# Tuning a minibinder against ribose 5-phosphate isomerase

The target is ribose 5-phosphate isomerase from Clostridium.

Target sequence: MIDRYYKIIELLCTYYDIDINQSKDFLRSRENKYMFLLLMKKYDCVKKEELMNILKAKSSRSINYNVKKAEEKFLINKEFRDKYLYVEEEIEKML

Starting minibinder: SREEIRRLREAFQAAADALQERREAALRAAGPGGQEEVEEAFRDPIEELREVYLEILELEREQ

The predicted pose of the binder on its target:
Amino acid sequence: MIDRYYKIIELLCTYYDIDINQSKDFLRSRENKYMFLLLMKKYDCVKKEELMNILKAKSSRSINYNVKKAEEKFLINKEFRDKYLYVEEEIEKML
Amino acid sequence: SREEIRRLREAFQAAADALQERREAALRAAGPGGQEEVEEAFRDPIEELREVYLEILELEREQ
Repeated sequence: MIDRYYKIIELLCTYYDIDINQSKDFLRSRENKYMFLLLMKKYDCVKKEELMNILKAKSSRSINYNVKKAEEKFLINKEFRDKYLYVEEEIEKML
Repeated sequence: SREEIRRLREAFQAAADALQERREAALRAAGPGGQEEVEEAFRDPIEELREVYLEILELEREQ
């Protein structure tokens, strides 16, 4: 859902204290890309083709690989997991 | 149920914290030369926990 996508992007920009017009620079960071991918998967906001365009990915296999890496980081890195869970909780408040 | 899902998420988080602590302890014990062996040893437990997480995600979508 496109409305949900923009609400999530706005919340991420607020959480990371960045200008929404610079949100593409946000996605250049590996940790930030992983956060984004976990949220897109959980909330089913965008189709894989759109996700490839947003992330400038060369293939769907690249997206699948990065999603798996994001999930692995979430499992073994408490600092990253706590950030994700906080953002997730904030999204649940606005839904 | 939402209560059951919350309990599963809490159990999952505790399991993830425990796995992370075990893995970090193994890495400290092995040092830089043993990192690959430790990562191999933890591959299956990490994958098992990932499968639990994905199941929780599916349950949340059904709510």

All structures and binding effects described here come from computational prediction rather than laboratory measurement.

## 1. Mutant R61Q

In predicted binding, the R61Q mutant improves on the starting design. Arg61, on the binder's second helix, hydrogen-bonds to the backbone of target Lys41. Glutamine keeps that bond and also reaches the backbone of target Lys42, while binder Tyr53 gains packing against target Glu71. A neutral amide probably sits more comfortably beside these lysines than a positive arginine does. R61Q is carried forward, and this mutant becomes the current lead.

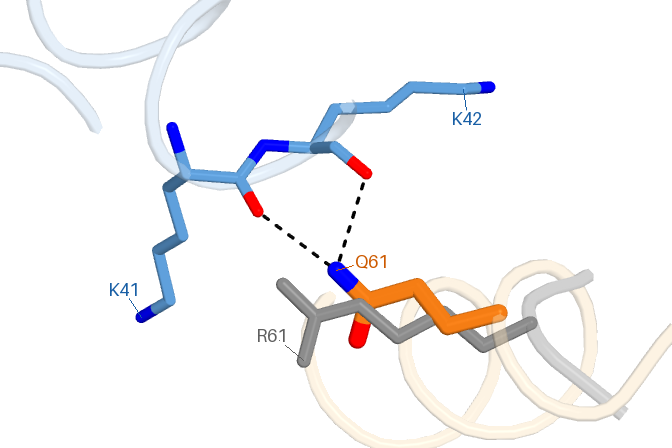
R61Q beside target Lys41 and Lys42, with the old side chain in gray, the new one in orange and target residues in blue. Only one of the repeated predictions is pictured each time, with dashes for its possible hydrogen bonds; some don't hold up in repeat predictions, and the text doesn't count them.

## 2. Mutant R50D

Assessed against the current lead, the R50D mutant is predicted to bind far worse. Arg50, on the binder's second helix, rests against target Lys68, Glu71 and Leu75 and forms a salt bridge with Glu71, despite sharing the charge of Lys68. With aspartate, no reliable binding arrangement emerges. The likely trouble is that a short, negative side chain gives up the packing and repels the former salt-bridge partner.

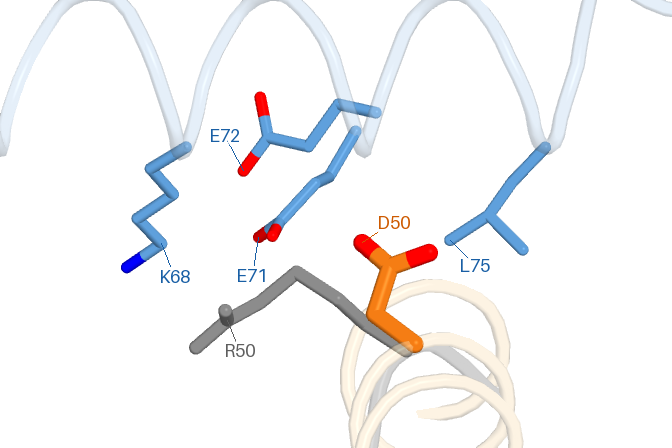
R50D overlaid on the earlier design's pose, with target Lys68, Glu71, Glu72 and Leu75.

## 3. Mutant L57W

Relative to the current lead, L57W makes the modeled interaction much weaker. Leu57, on the binder's second helix, lies against target Lys41 and Lys42, whose long side chains offer a nonpolar surface below their charged tips. The tryptophan mutant cannot be placed on the target with confidence, which suggests that its large ring does not fit the space leucine occupies.

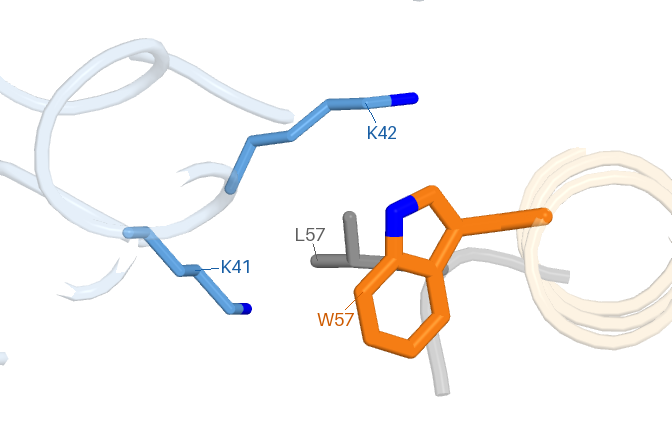
L57W next to target Lys41 and Lys42.

## 4. Mutant A16G

The A16G mutant is expected to be a weaker binder than the current lead. Ala16, on the binder's first helix, sits against target Arg81, whereas glycine only grazes that residue, Leu75 and Ile76. Among other shifts, binder Leu19 gains contact with target Ile76, but target Lys78 loses its salt bridge to binder Asp17 and its packing with binder Gln20. Removing the methyl group may both leave a gap and loosen the helix.

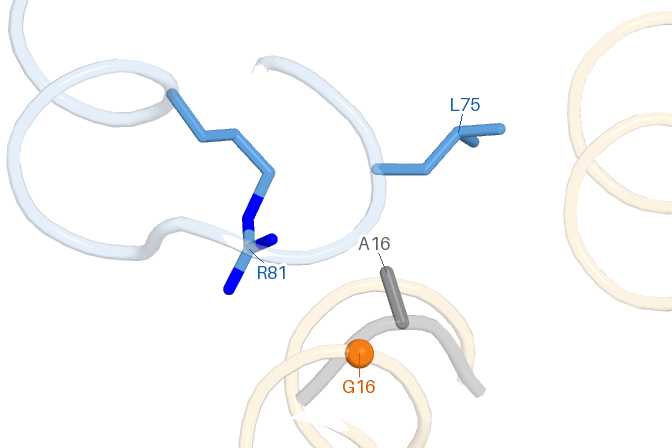
A16G with target Leu75 and Arg81.

## 5. Mutant Y53D

The replacement modeled here is Y53D, and it appears to impair binding severely. Tyr53, on the binder's second helix, leans on target Glu71 and Phe74. The mutant yields no trustworthy complex, so its contacts are unknown. Aspartate plausibly does harm in two ways, taking an aromatic partner away from Phe74 and bringing a negative charge toward Glu71.

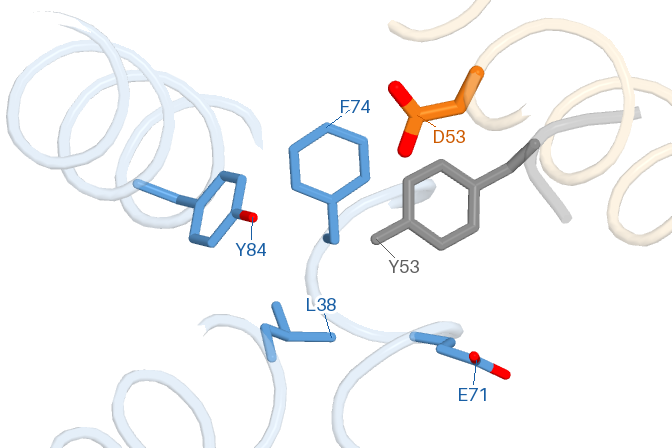
Y53D among target Leu38, Glu71, Phe74 and Tyr84.

## 6. Mutant Q20F

Predicted binding is essentially unchanged in the Q20F mutant. Gln20, on the binder's first helix, contacts target Ile76, Asn77 and Lys78, and hydrogen-bonds to Arg81 and the Lys78 backbone. Phenylalanine retains only the packing with Lys78, while the backbone of binder Ala16 picks up a hydrogen bond to target Arg81. That bond and the ring's broad surface may offset the losses. With no clear gain, the lead keeps Gln20.

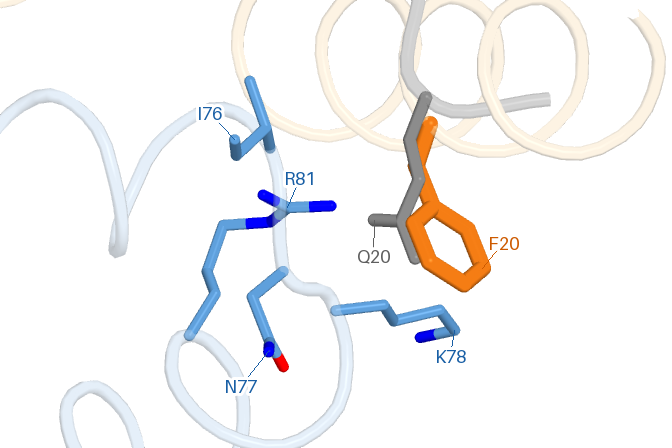
Q20F alongside target Ile76, Asn77, Lys78 and Arg81.

## 7. Mutant L54M

When L54M is compared with the current lead, its computed binding is far worse. Leu54, on the binder's second helix, only brushes target Lys41 and Glu71, and methionine brushes Glu71 alone. Nearby, binder Arg50 loses its packing against target Lys68 and Glu71, although a like-charge encounter between binder Glu47 and target Glu72 also disappears. The slight contacts of position 54 itself do not explain so large a drop, and the harm may be indirect.

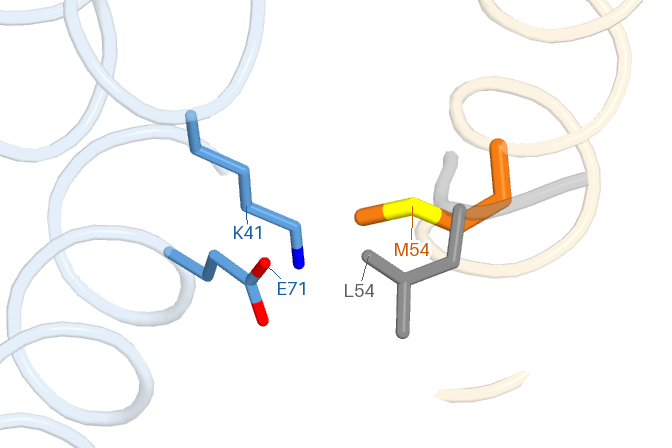
L54M near target Lys41 and Glu71.

## 8. Mutant E36A

E36A makes the predicted interaction neither stronger nor weaker than that of the current lead. At this position on the binder's second helix, neither glutamate nor alanine makes lasting contact with the target, which is probably why removing the charge matters little. The replacement is not kept.

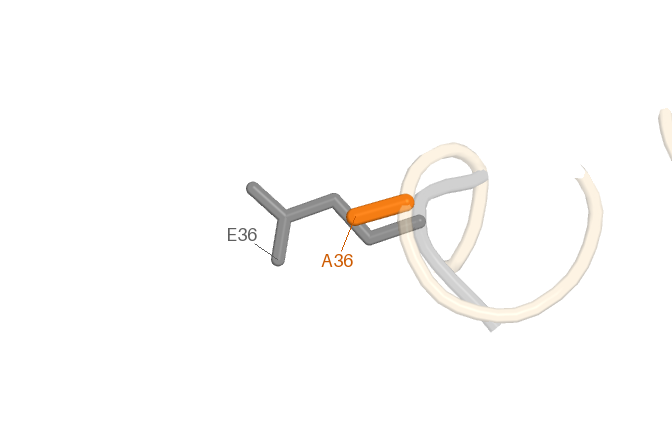
E36A, with no target residue close enough to be drawn.

## 9. Mutant I46H

The I46H mutant is predicted to be a much weaker binder than the current lead. Ile46, on the binder's second helix, meets target Ile76 in a hydrophobic pairing. Histidine still touches Ile76, but binder Gln20 no longer does. Binder Glu47 and Arg50 escape nearby like charges on the target, evidently without making up the difference. A flat, polar ring seems a poor substitute for a branched hydrocarbon here, even when the contact survives.

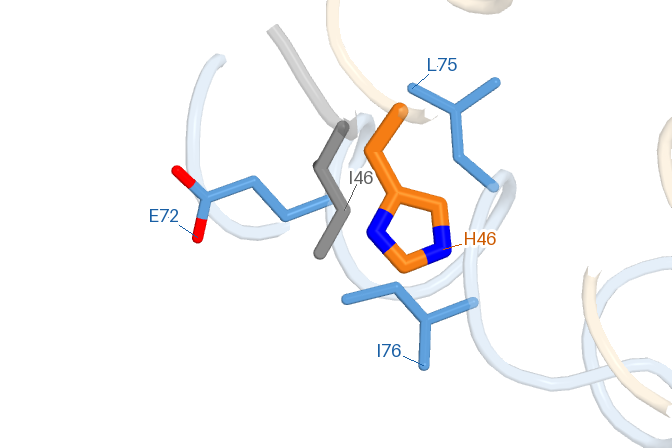
I46H facing target Glu72, Leu75 and Ile76.

## 10. Mutant R23S

Modeling R23S suggests that it greatly impairs binding. Arg23, on the binder's first helix, lies against target Ile76. Serine makes no persistent contact with the target, and binder Gln20 also loses its hydrogen bond to target Arg81. Since Arg23 forms no salt bridge across the interface, its value probably lies in its length, which lets it cover a hydrophobic residue that serine cannot reach.

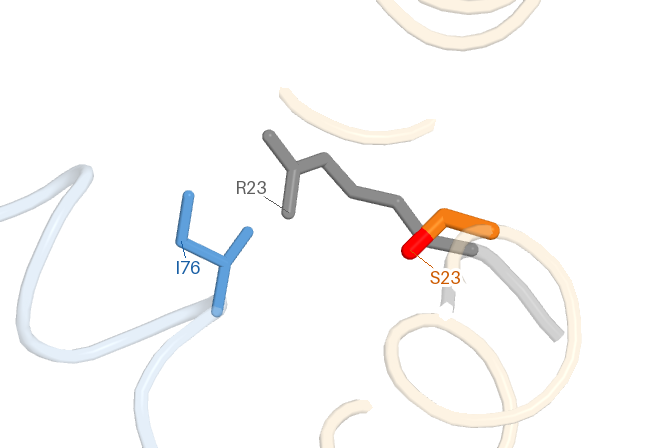
R23S with target Ile76.

## 11. Mutant Q13L

Computed binding improves in the Q13L mutant. Gln13, on the binder's first helix, rests on target Leu85, and leucine does the same, with no contacts changing elsewhere. The partner alone therefore does not explain the gain. A reasonable inference is that leucine matches this nonpolar neighbor better and avoids the cost of partly burying an amide. The current lead now carries both R61Q and Q13L.

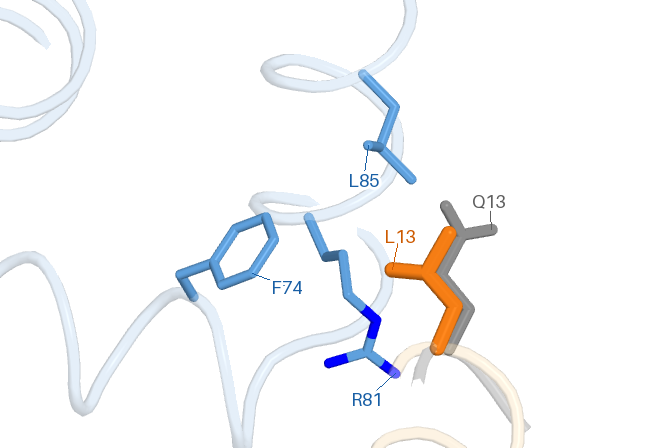
Q13L beside target Phe74, Arg81 and Leu85.

## 12. Mutant E10R

Set against the updated lead, the E10R mutant is judged about equivalent in predicted binding. Position 10 lies on the binder's first helix, and neither glutamate nor arginine engages the target consistently from there. Even a charge reversal can apparently pass unnoticed when the side chain has no partner. Glu10 stays.

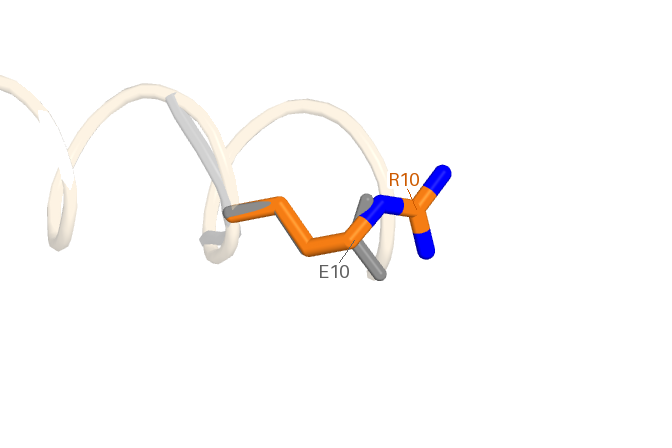
E10R, with no target residue near enough to appear.

## 13. Mutant Q61E

Compared with the current lead, Q61E weakens the modeled interaction. Binder Gln61 hydrogen-bonds to the backbone of target Lys41 and Lys42. Glutamate holds no stable contact, and binder Leu57 also loses its packing with target Lys42. An acid might look attractive near lysines, but backbone carbonyls need a hydrogen-bond donor. Glutamine and the original arginine can both donate, while charged glutamate cannot, which likely accounts for the loss.

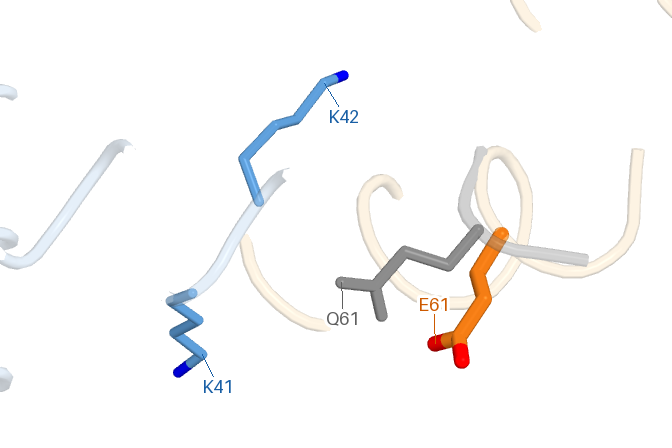
Q61E next to target Lys41 and Lys42.

## 14. Mutant Q20F

Tried on the lead that now contains Leu13, Q20F gives a mutant whose expected binding is about the same as the lead's. The binder gives up Gln20's packing with target Ile76 and its hydrogen bonds to target Arg81 and the Lys78 backbone. Phenylalanine again rests on Lys78, and the backbone of binder Ala16 again bonds to Arg81. The same trade seems to balance in both backgrounds, and Gln20 is retained.

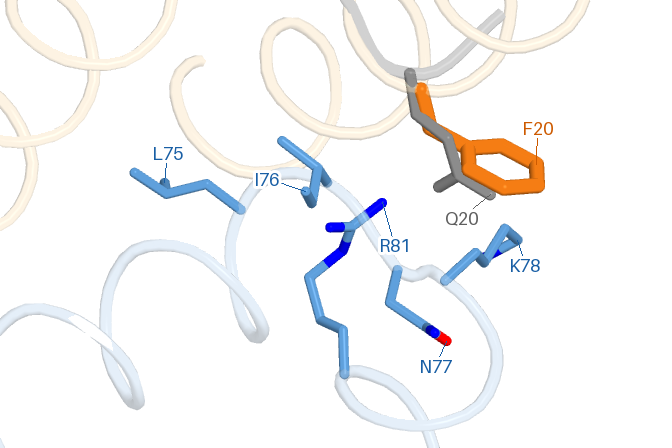
Q20F among target Leu75, Ile76, Asn77, Lys78 and Arg81.

## 15. Mutant A15G

In the model, A15G appears to leave binding unaffected. Neither alanine nor glycine at this position on the binder's first helix stays in touch with the target. Tolerance of glycine here hints that its cost at neighboring position 16 owes more to lost packing than to helix flexibility alone. The lead keeps Ala15.

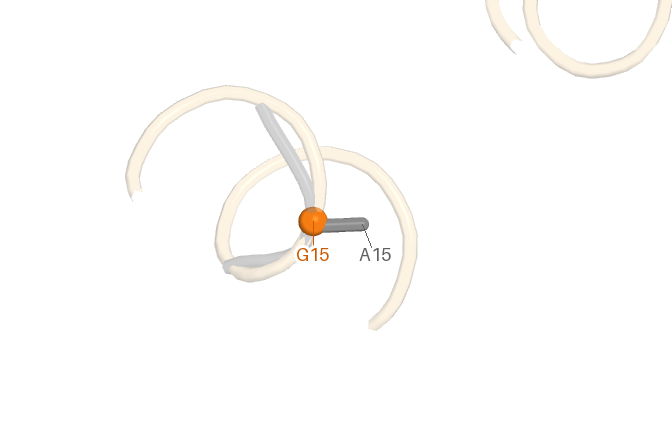
A15G, with no target residue within drawing range.

## 16. Mutant A16V

As far as predicted binding goes, the A16V mutant is about level with the current lead. Valine preserves alanine's contact with target Arg81 and adds one with target Leu75, but binder Phe12 and Tyr53 both lose their packing against target Phe74. The extra bulk seems to gain one contact at the expense of others, and the replacement is not adopted.

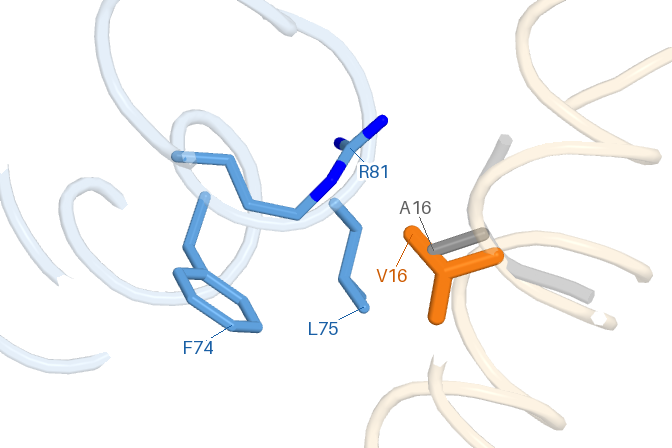
A16V with target Phe74, Leu75 and Arg81.

## 17. Mutant L54F

Weighed against the current lead, L54F is predicted to bind far worse. Binder Leu54 merely skims target Lys41 and Glu71, whereas phenylalanine packs against both, so the contacts offer no explanation for the drop. Because methionine also fares badly, leucine's particular shape may matter, perhaps for positioning its neighbors within the binder.

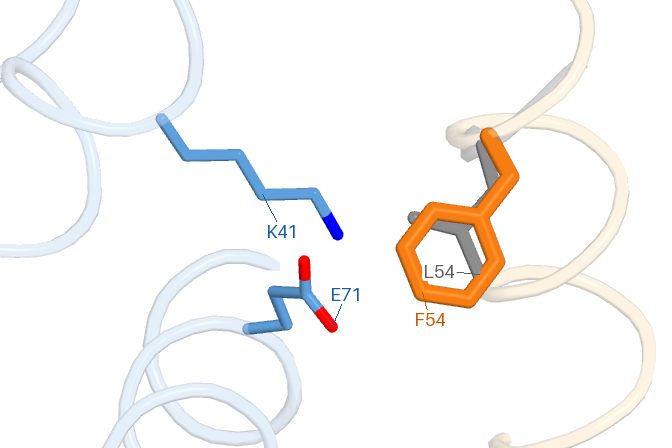
L54F beside target Lys41 and Glu71.

## 18. Mutant R50M

R50M makes the computed interaction much weaker than that of the current lead. Like binder Arg50, methionine lies against target Glu71 and Leu75, and it exchanges contact with target Lys68 for Glu72. It cannot form the salt bridge to Glu71, however, and a new one between binder Glu47 and target Lys68 does not compensate. This points to arginine's charge pairing as something packing alone cannot replace.

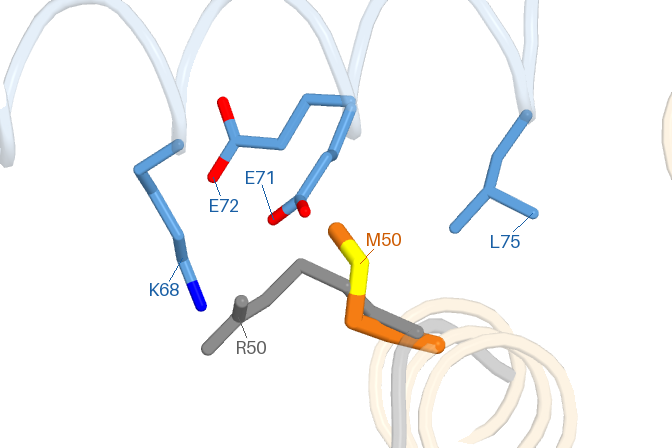
R50M near target Lys68, Glu71, Glu72 and Leu75.

## 19. Mutant R50W

The R50W mutant is modeled as a far weaker binder than the current lead. Tryptophan contacts target Glu71, Phe74 and Leu75, and offers Glu71 a hydrogen bond in place of arginine's salt bridge. The wider interface shifts too. Binder Ile46 gains contact with target Glu72 and Leu75, binder Gln20 trades packing with target Lys78 for a bond to the Ile76 backbone, and binder Leu13 leaves target Leu85. Every replacement tried at position 50 removes the positive charge facing Glu71, making that the likeliest shared cause.

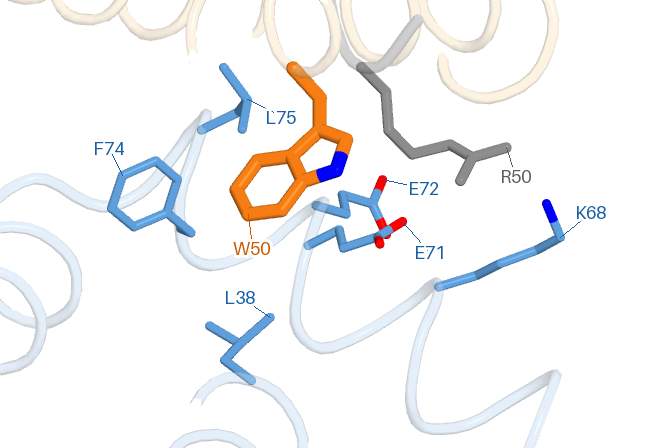
R50W among target Leu38, Lys68, Glu71, Glu72, Phe74 and Leu75.

## The final design and what the target favors

The best design overall carries Q13L and R61Q. It is predicted to bind far better than the starting minibinder, and its interface is modeled with confidence.

Final sequence: SREEIRRLREAFLAAADALQERREAALRAAGPGGQEEVEEAFRDPIEELREVYLEILELEQEQ

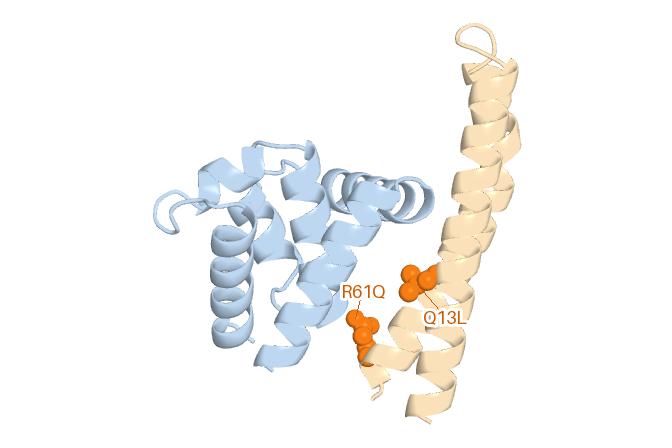
The whole final complex, with the target in pale blue, the binder in pale orange and the changed side chains, Leu13 and Gln61, as orange spheres.

The predictions favor a binder that covers the target's hydrophobic Phe74, Leu75, Ile76 and Leu85. On the binder, that means an aromatic Tyr53, a branched nonpolar Ile46, a long Arg23, and leucine rather than glutamine at position 13. Binder Phe12 and Leu49 add to this cover, though neither is varied here. Binder position 16 does best with a side chain, alanine or valine, while position 20 accepts glutamine or phenylalanine.

Among polar contacts, the predictions favor a positive Arg50 on the binder opposite target Glu71. Beside target Lys41 and Lys42, they favor leucine at binder position 57 and a neutral hydrogen-bond donor, glutamine, at 61. The model also shows untested salt bridges from binder Arg9 to target Glu88, binder Asp17 to target Lys78 and Arg81, and binder Glu60 to target Lys42.

The binder changes they disfavor are acidic residues at 50, 53 or 61, uncharged substitutes for Arg50, glycine at 16, serine at 23, histidine at 46 and tryptophan at 57. Leu54 is best left alone despite its marginal contact, and the replacements tried at the non-contacting positions 10, 15 and 36 bring no predicted benefit.